A tryptophan sits among the strands of this site on a DUF427 domain-containing protein from Gammaproteobacteria, accompanied by tyrosines and by charged residues of both signs. Here we compare variants of a 118-residue nanobody directed at that surface. Nothing has been tested at the bench: the structures and all effects on binding are model predictions.

Target sequence: MAAKRDDRIHLEAAPVRVRVSAGEVLLADSRDAITLHERGYPTRWYLPHADIAPDRLNPSTTRTHCPHKGEAQYYHLQLPGGETLEDAAWAYRQPIEAVAAIAGRVAFDHPQLRLHVESA

Starting nanobody: EVQLVESGGGLVQPGRSLTLSCAASGFTVKLYPMGWYRQAPGKQRELVAAIAGGGTEYADSVKGRFTISRDNAKNSIYLQMNSLRPEDTALYYCARGRDSLLAGPGVWGQGTQVTVSS

Residues are numbered sequentially along each chain, rather than by an antibody convention. The nanobody's CDR1 and CDR2 loops meet the target loop carrying G40, Y41 and P42, while CDR3 lies against the tryptophan, W90, and its neighbours. Each trial alters the parent sequence, meaning the best design so far, and substitutions carry forward only when the variant outranks it.

The first trial is Y32V/R98H. Binder Y32 rests on target P42 and shares a backbone hydrogen bond with G40. Binder R98 lies against target W90, hydrogen-bonds to the backbones of D87 and D109, and uses its own backbone to bond to R44. Where Y32V/R98H is made, predicted affinity falls steeply. The variant cannot be placed reliably on the target, and the loss cannot be assigned to either substitution alone.

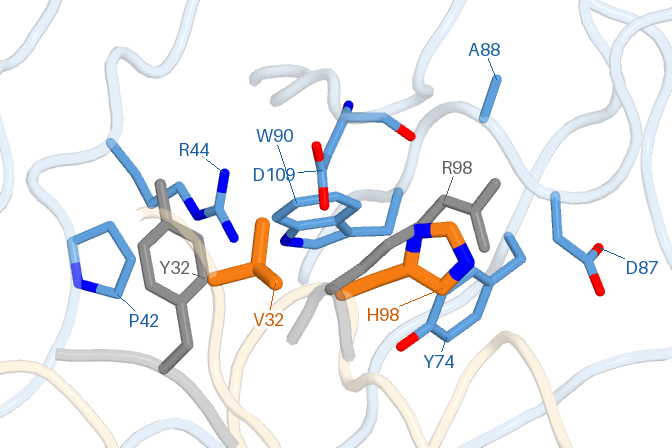
Y32V/R98H near target P42, R44, D87, W90 and D109, with old side chains in gray, new ones in orange and target residues in blue. Only one of the repeated predictions is pictured each time, with dashes for its possible hydrogen bonds; a bond that most other predictions lack is treated as absent in the text.

R98N/D99L changes the same arginine and its neighbour. Binder D99 forms a salt bridge with target K69, hydrogen-bonds to Y92 and touches W90, close to the like charge of E38. Against the target, this form is predicted to perform far worse than the parent sequence. No dependable binding geometry emerges. Shortening one side chain and removing the other's polar tip plausibly disrupts CDR3's hydrogen bonding.

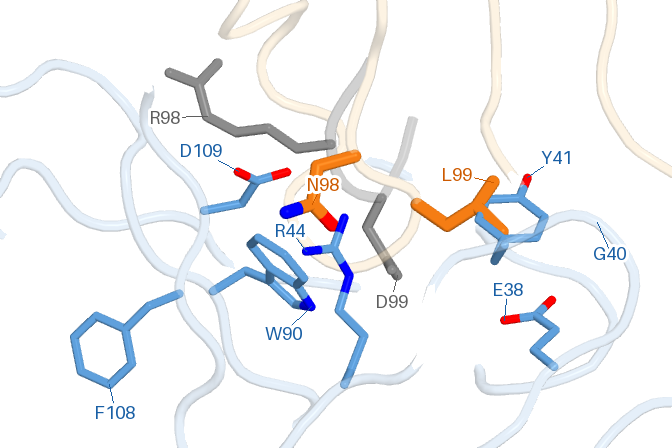
R98N/D99L, overlaid on the parent's pose, near target E38, R44, W90 and D109.

L31S alters a CDR1 leucine whose backbone hydrogen-bonds to that of target Y41. The binder bearing L31S is expected to engage the target more tightly than the parent sequence does. Serine only grazes target G40, Y41 and P42, and the backbone bond is gone, so the contacts do not explain the gain. L31S carries forward.

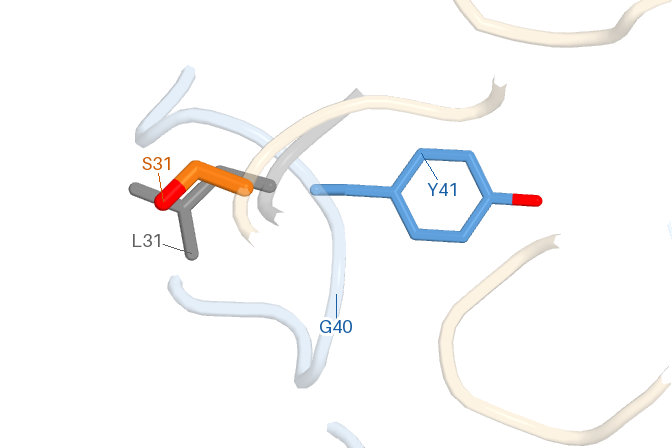
L31S beside target G40 and Y41.

K30S/G53D involves two lightly engaged residues: binder K30 brushes target G40, and binder G53, in CDR2, brushes R8, R39 and G40. Where these substitutions are made, computed affinity is preserved. The new aspartate settles against target R39 and G40, forming a salt bridge with R39, but binder A52 loses its packing with Y41, as does binder D99 with Y92. Gains and losses may cancel, and the parent sequence stays.

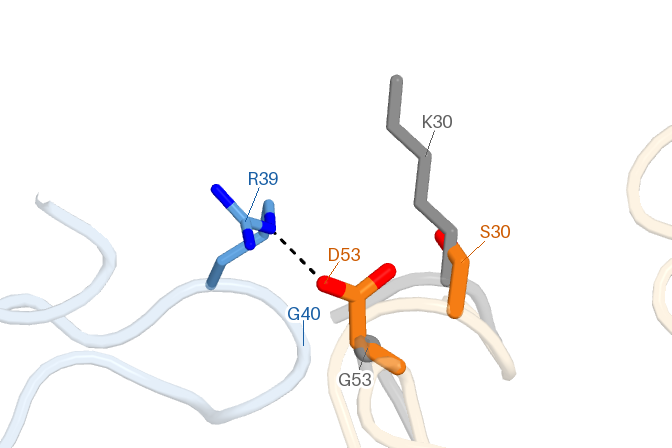
K30S/G53D beside target R39 and G40.

G104P/G106A replaces two CDR3 glycines. The first has no consistent partner, and the second skims target P111. The model has this form performing better than the parent sequence. Binder P104 now rests on target T62, A106 lightly meets target D109 and P111, and binder D99 adds hydrogen bonds to Y46 and W90. Replacing flexible glycines may lower the cost of ordering the loop, though neither substitution is tested alone. Both carry forward.

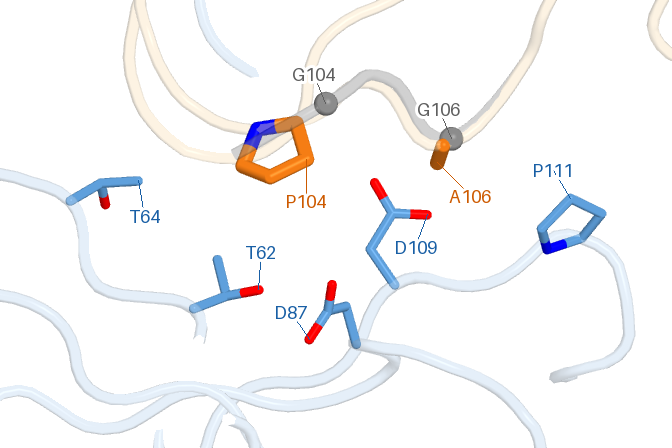
G104P/G106A with target T62, T64, D87, D109 and P111.

D99Q removes the charge from a binder residue that now makes salt bridges with target R44 and K69 and hydrogen bonds with Y46, W90 and Y92. The binder bearing D99Q is predicted to engage about as tightly as the parent sequence does, and is not adopted. Glutamine gives up the salt bridges but keeps those hydrogen bonds, along with packing against W90 and Y92. This suggests that a polar tip among the target's aromatic residues matters more than a negative charge.

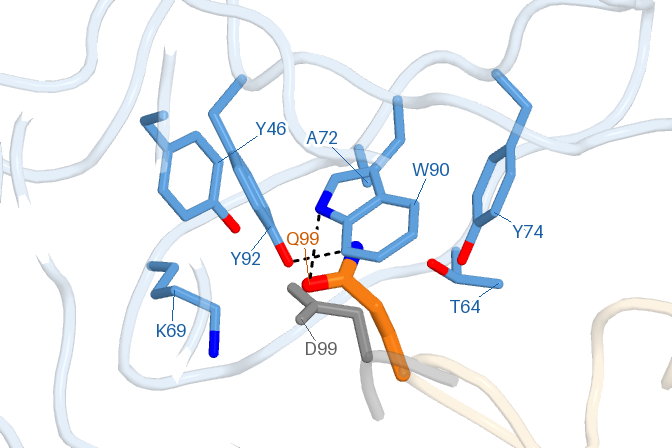
D99Q among target Y46, K69, W90 and Y92.

R98Q replaces the binder arginine that lies along target W90 and now bonds to the backbones of E86, D87 and D109. With this substitution, modelled affinity holds roughly steady, so R98 stays. Glutamine keeps the hydrogen bonds to target R44, D87 and D109 and still touches W90. A flexible side chain ending in a hydrogen-bond donor apparently serves here even without a positive charge.

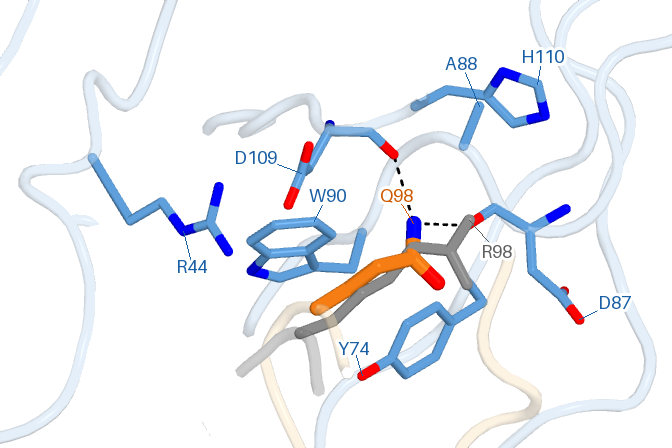
R98Q among target R44, D87, W90 and D109.

S31Y/P104Y puts tyrosines where binder S31 skirts the target loop at Y41 and binder P104 contacts T62. This form is expected to perform much worse than the parent sequence. Y31 remains peripheral, Y104 finds no lasting partner, and binder R98 loses its packing against target D109. The rings add bulk without adding fit, and removing proline may loosen CDR3, but their separate effects are unknown.

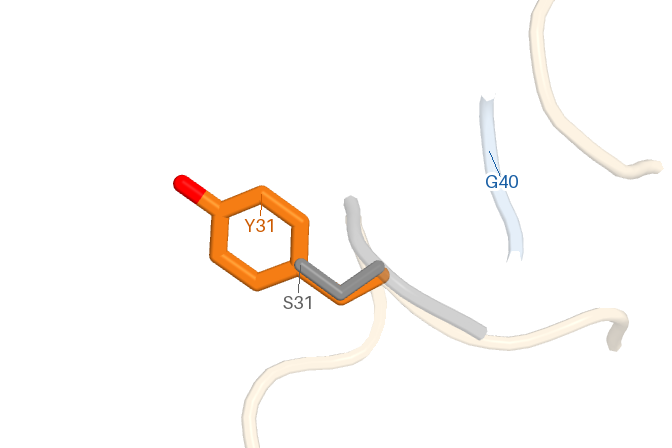
The S31Y substitution beside target G40.

P104E changes only the binder proline resting on target T62. The binder bearing P104E is predicted to engage less tightly than the parent sequence does. The glutamate lands near target E86, and binder D99 loses its bond to Y46. Repulsion between the neighbouring glutamates is a likely contributor, as is the loss of proline's restraint on the loop.

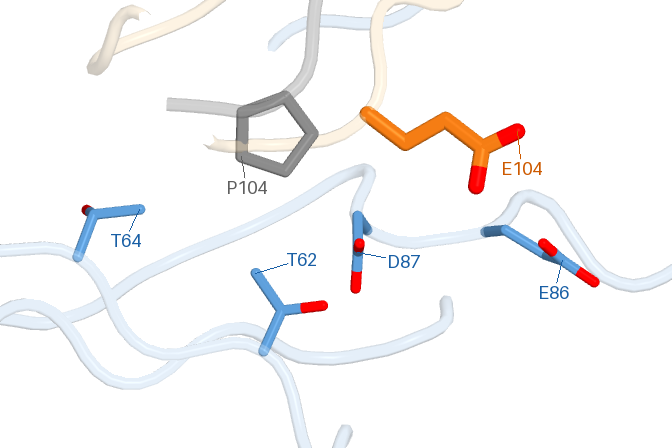
P104E near target T62, T64, E86 and D87.

R98G removes the binder side chain that spans target D87, W90 and D109. Where R98G is made, computed affinity drops sharply. Glycine has only glancing contact with target Y41 and R44, and a new contact between binder S100 and target C66 does not compensate. Set beside R98Q, this implies that the position can spare its charge but needs its reach and hydrogen bonds.

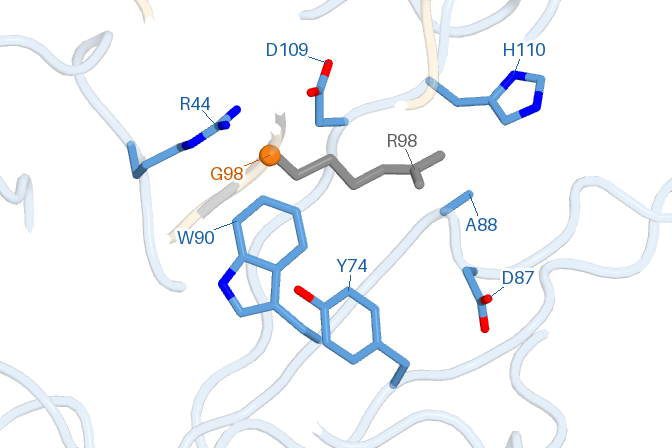
R98G with target R44, D87, W90 and D109.

D99W puts a large ring in place of the binder aspartate that bonds to target R44, K69, Y46, W90 and Y92. In the model, the D99W form performs far worse than the parent sequence. Its position on the target is too uncertain to read contacts from. Since glutamine is tolerated, bulk and lost hydrogen bonding are likelier causes than lost charge.

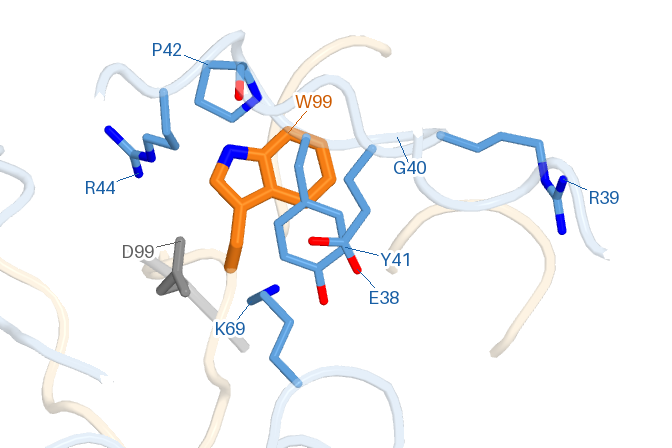
D99W, overlaid on the parent's pose, near target E38, Y41, R44 and K69.

A52F/G53Q enlarges two CDR2 residues. Binder A52 sits against target Y41, while G53 grazes target R39 and G40. The binder bearing this pair is expected to engage far less tightly than the parent sequence does. It has no trustworthy placement on the target. Crowding against the target loop is possible, from either substitution or both.

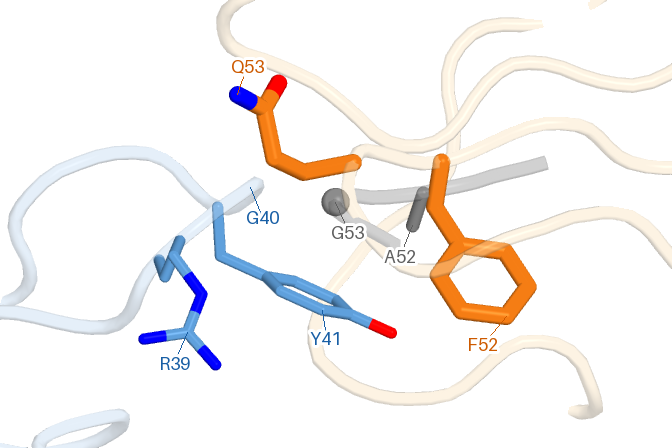
A52F/G53Q beside target R39, G40 and Y41.

R98K/L102T exchanges the binder arginine on target W90 for lysine and alters a CDR3 leucine that brushes target T64. Where these substitutions are made, predicted affinity climbs. K98 retains packing with target W90 and D109 and hydrogen bonds to R44 and D87, but drops the bonds to E86 and D109. Binder T102 stays peripheral. These contacts offer no clear reason for the gain, so credit belongs to the pair, and both carry forward.

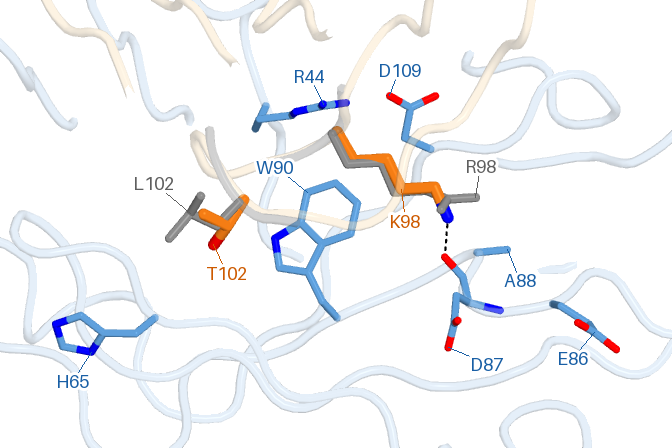
R98K/L102T with target R44, H65, D87, W90 and D109.

A103T/A106W replaces two CDR3 alanines, which in this parent rest on target Y74 and P111 respectively. This form is computed to perform much worse than the parent sequence. Yet T103 adds a hydrogen bond to target Y74, and W106 lies against target H110 and P111. The contacts do not account for the loss; the larger side chains may strain the loop.

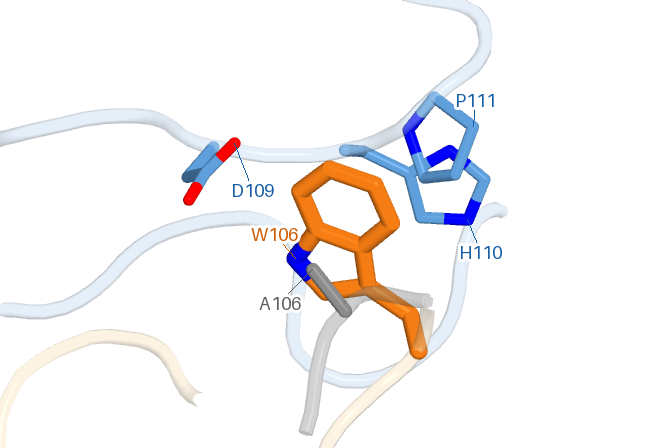
The A106W substitution beside target D109, H110 and P111.

K98H replaces the binder lysine that touches target W90 and bonds to the backbone of D87. The binder bearing K98H is predicted to engage far less tightly than the parent sequence does. Histidine keeps the backbone bond to target R44 and touches D87 and D109, but loses both the W90 packing and the D87 hydrogen bond. Its short, rigid side chain probably cannot follow the path that lysine, arginine and glutamine take.

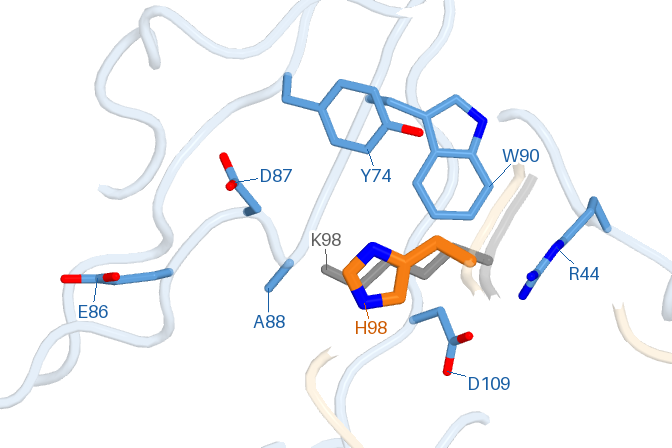
K98H among target R44, D87, W90 and D109.

A52I/A106S alters the binder alanines against target Y41 and P111. With this pair, modelled affinity is essentially preserved, and the parent sequence stays. I52 still meets target Y41, while S106 only skims target D109 and P111. Binder Y32 loses its backbone bond to G40, and binder D99 its salt bridge to R44. Position 52 seems able to accept a larger aliphatic group, although opposing effects could be hidden in the pair.

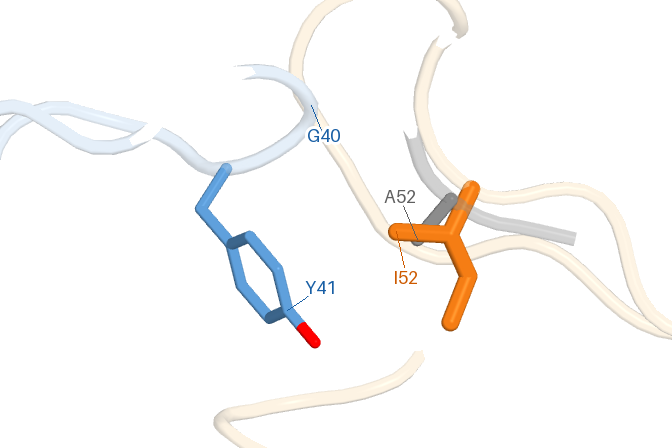
The A52I substitution beside target G40 and Y41.

S31K/A103F changes the binder serine at the edge of the target's Y41 loop and the alanine on target Y74. This form is expected to perform far worse than the parent sequence. K31 makes only faint contact, and F103 leaves target Y74 to graze T64. Phenylalanine may be too large for the alanine's place, though the lysine could also contribute.

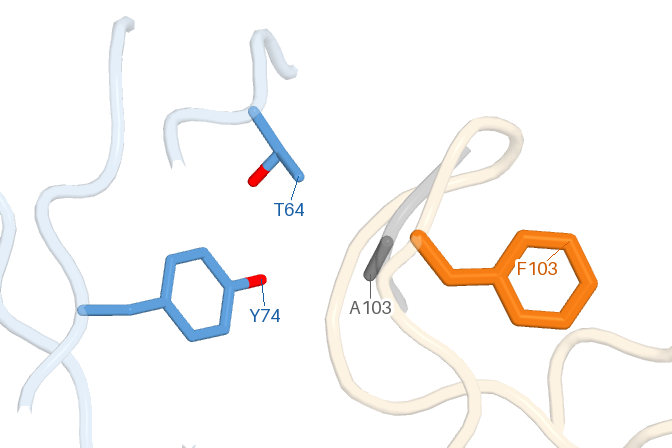
The A103F substitution near target T64 and Y74.

S31L/K98R restores two starting residues, where binder S31 brushes the target's Y41 loop and binder K98 lies on W90 and D109. The binder bearing them is computed to engage much less tightly than the parent sequence does. Arginine regains hydrogen bonds to the backbones of target E86 and D109, while leucine hardly engages. The contacts leave the loss unexplained, but its direction agrees with the earlier L31S and R98K/L102T trials.

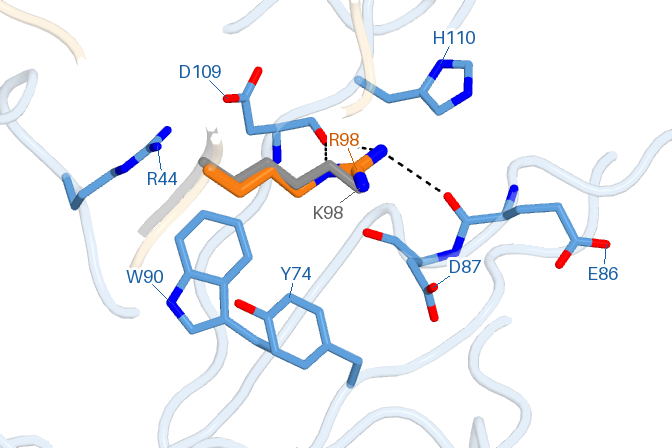
The K98R substitution among target R44, E86, D87, W90 and D109.

D99F/A106D replaces the binder aspartate bonded to target R44, K69, W90 and Y92, together with the alanine on target P111. Where this pair is introduced, predicted affinity plunges. The model settles on no reliable complex. Phenylalanine cannot supply the aspartate's hydrogen bonds, and an acid at binder position 106 might repel target D109, but the trial does not separate these possibilities.

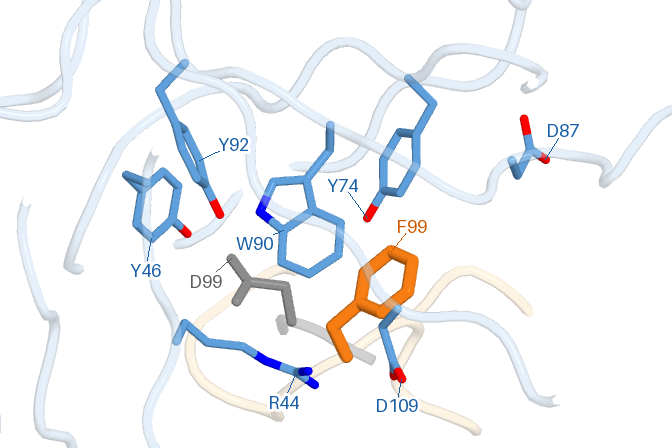
The D99F substitution among target R44, Y46, W90 and Y92.

The best design overall is L31S/R98K/L102T/G104P/G106A. Its predicted binding is far better than that of the starting nanobody, and its interface is modelled with moderate confidence.

Final nanobody: EVQLVESGGGLVQPGRSLTLSCAASGFTVKSYPMGWYRQAPGKQRELVAAIAGGGTEYADSVKGRFTISRDNAKNSIYLQMNSLRPEDTALYYCARGKDSLTAPPAVWGQGTQVTVSS

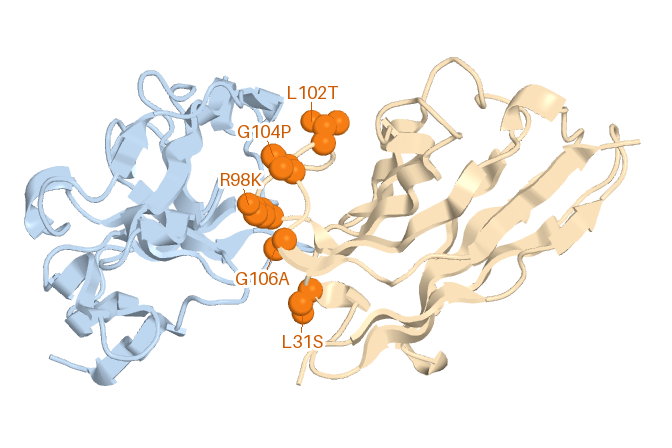
The whole final complex, with the target in pale blue, the binder in pale orange and side chains that differ from the start as orange spheres.

The predictions favor a binder anchored around target W90 by CDR3 positions 98 and 99. Position 98 calls for a long, flexible hydrogen-bond donor that can lie on the tryptophan and reach the target backbone at D87. Arginine and glutamine are comparable, and lysine ranks best when accompanied by T102. Position 99 suits aspartate or glutamine, whose polar tips bond to target W90 and Y92. Neither position appears to require a charge.

Around that anchor, the favored binder has serine at 31, keeps Y32, P33 and an aliphatic residue at 52 against the target's Y41 loop, and places compact A103, P104 and A106 on target Y74, T62 and P111 respectively. The clearest things to avoid in the binder are glycine or histidine at 98, a large hydrophobic group at 99, and an acid at 104 beside target E86. Bulky residues at 31 and aromatic rings at 52, 103, 104 and 106 also fare poorly, though most of that evidence comes from paired substitutions. On this surface, additional contacts alone are an unreliable guide to better predicted binding.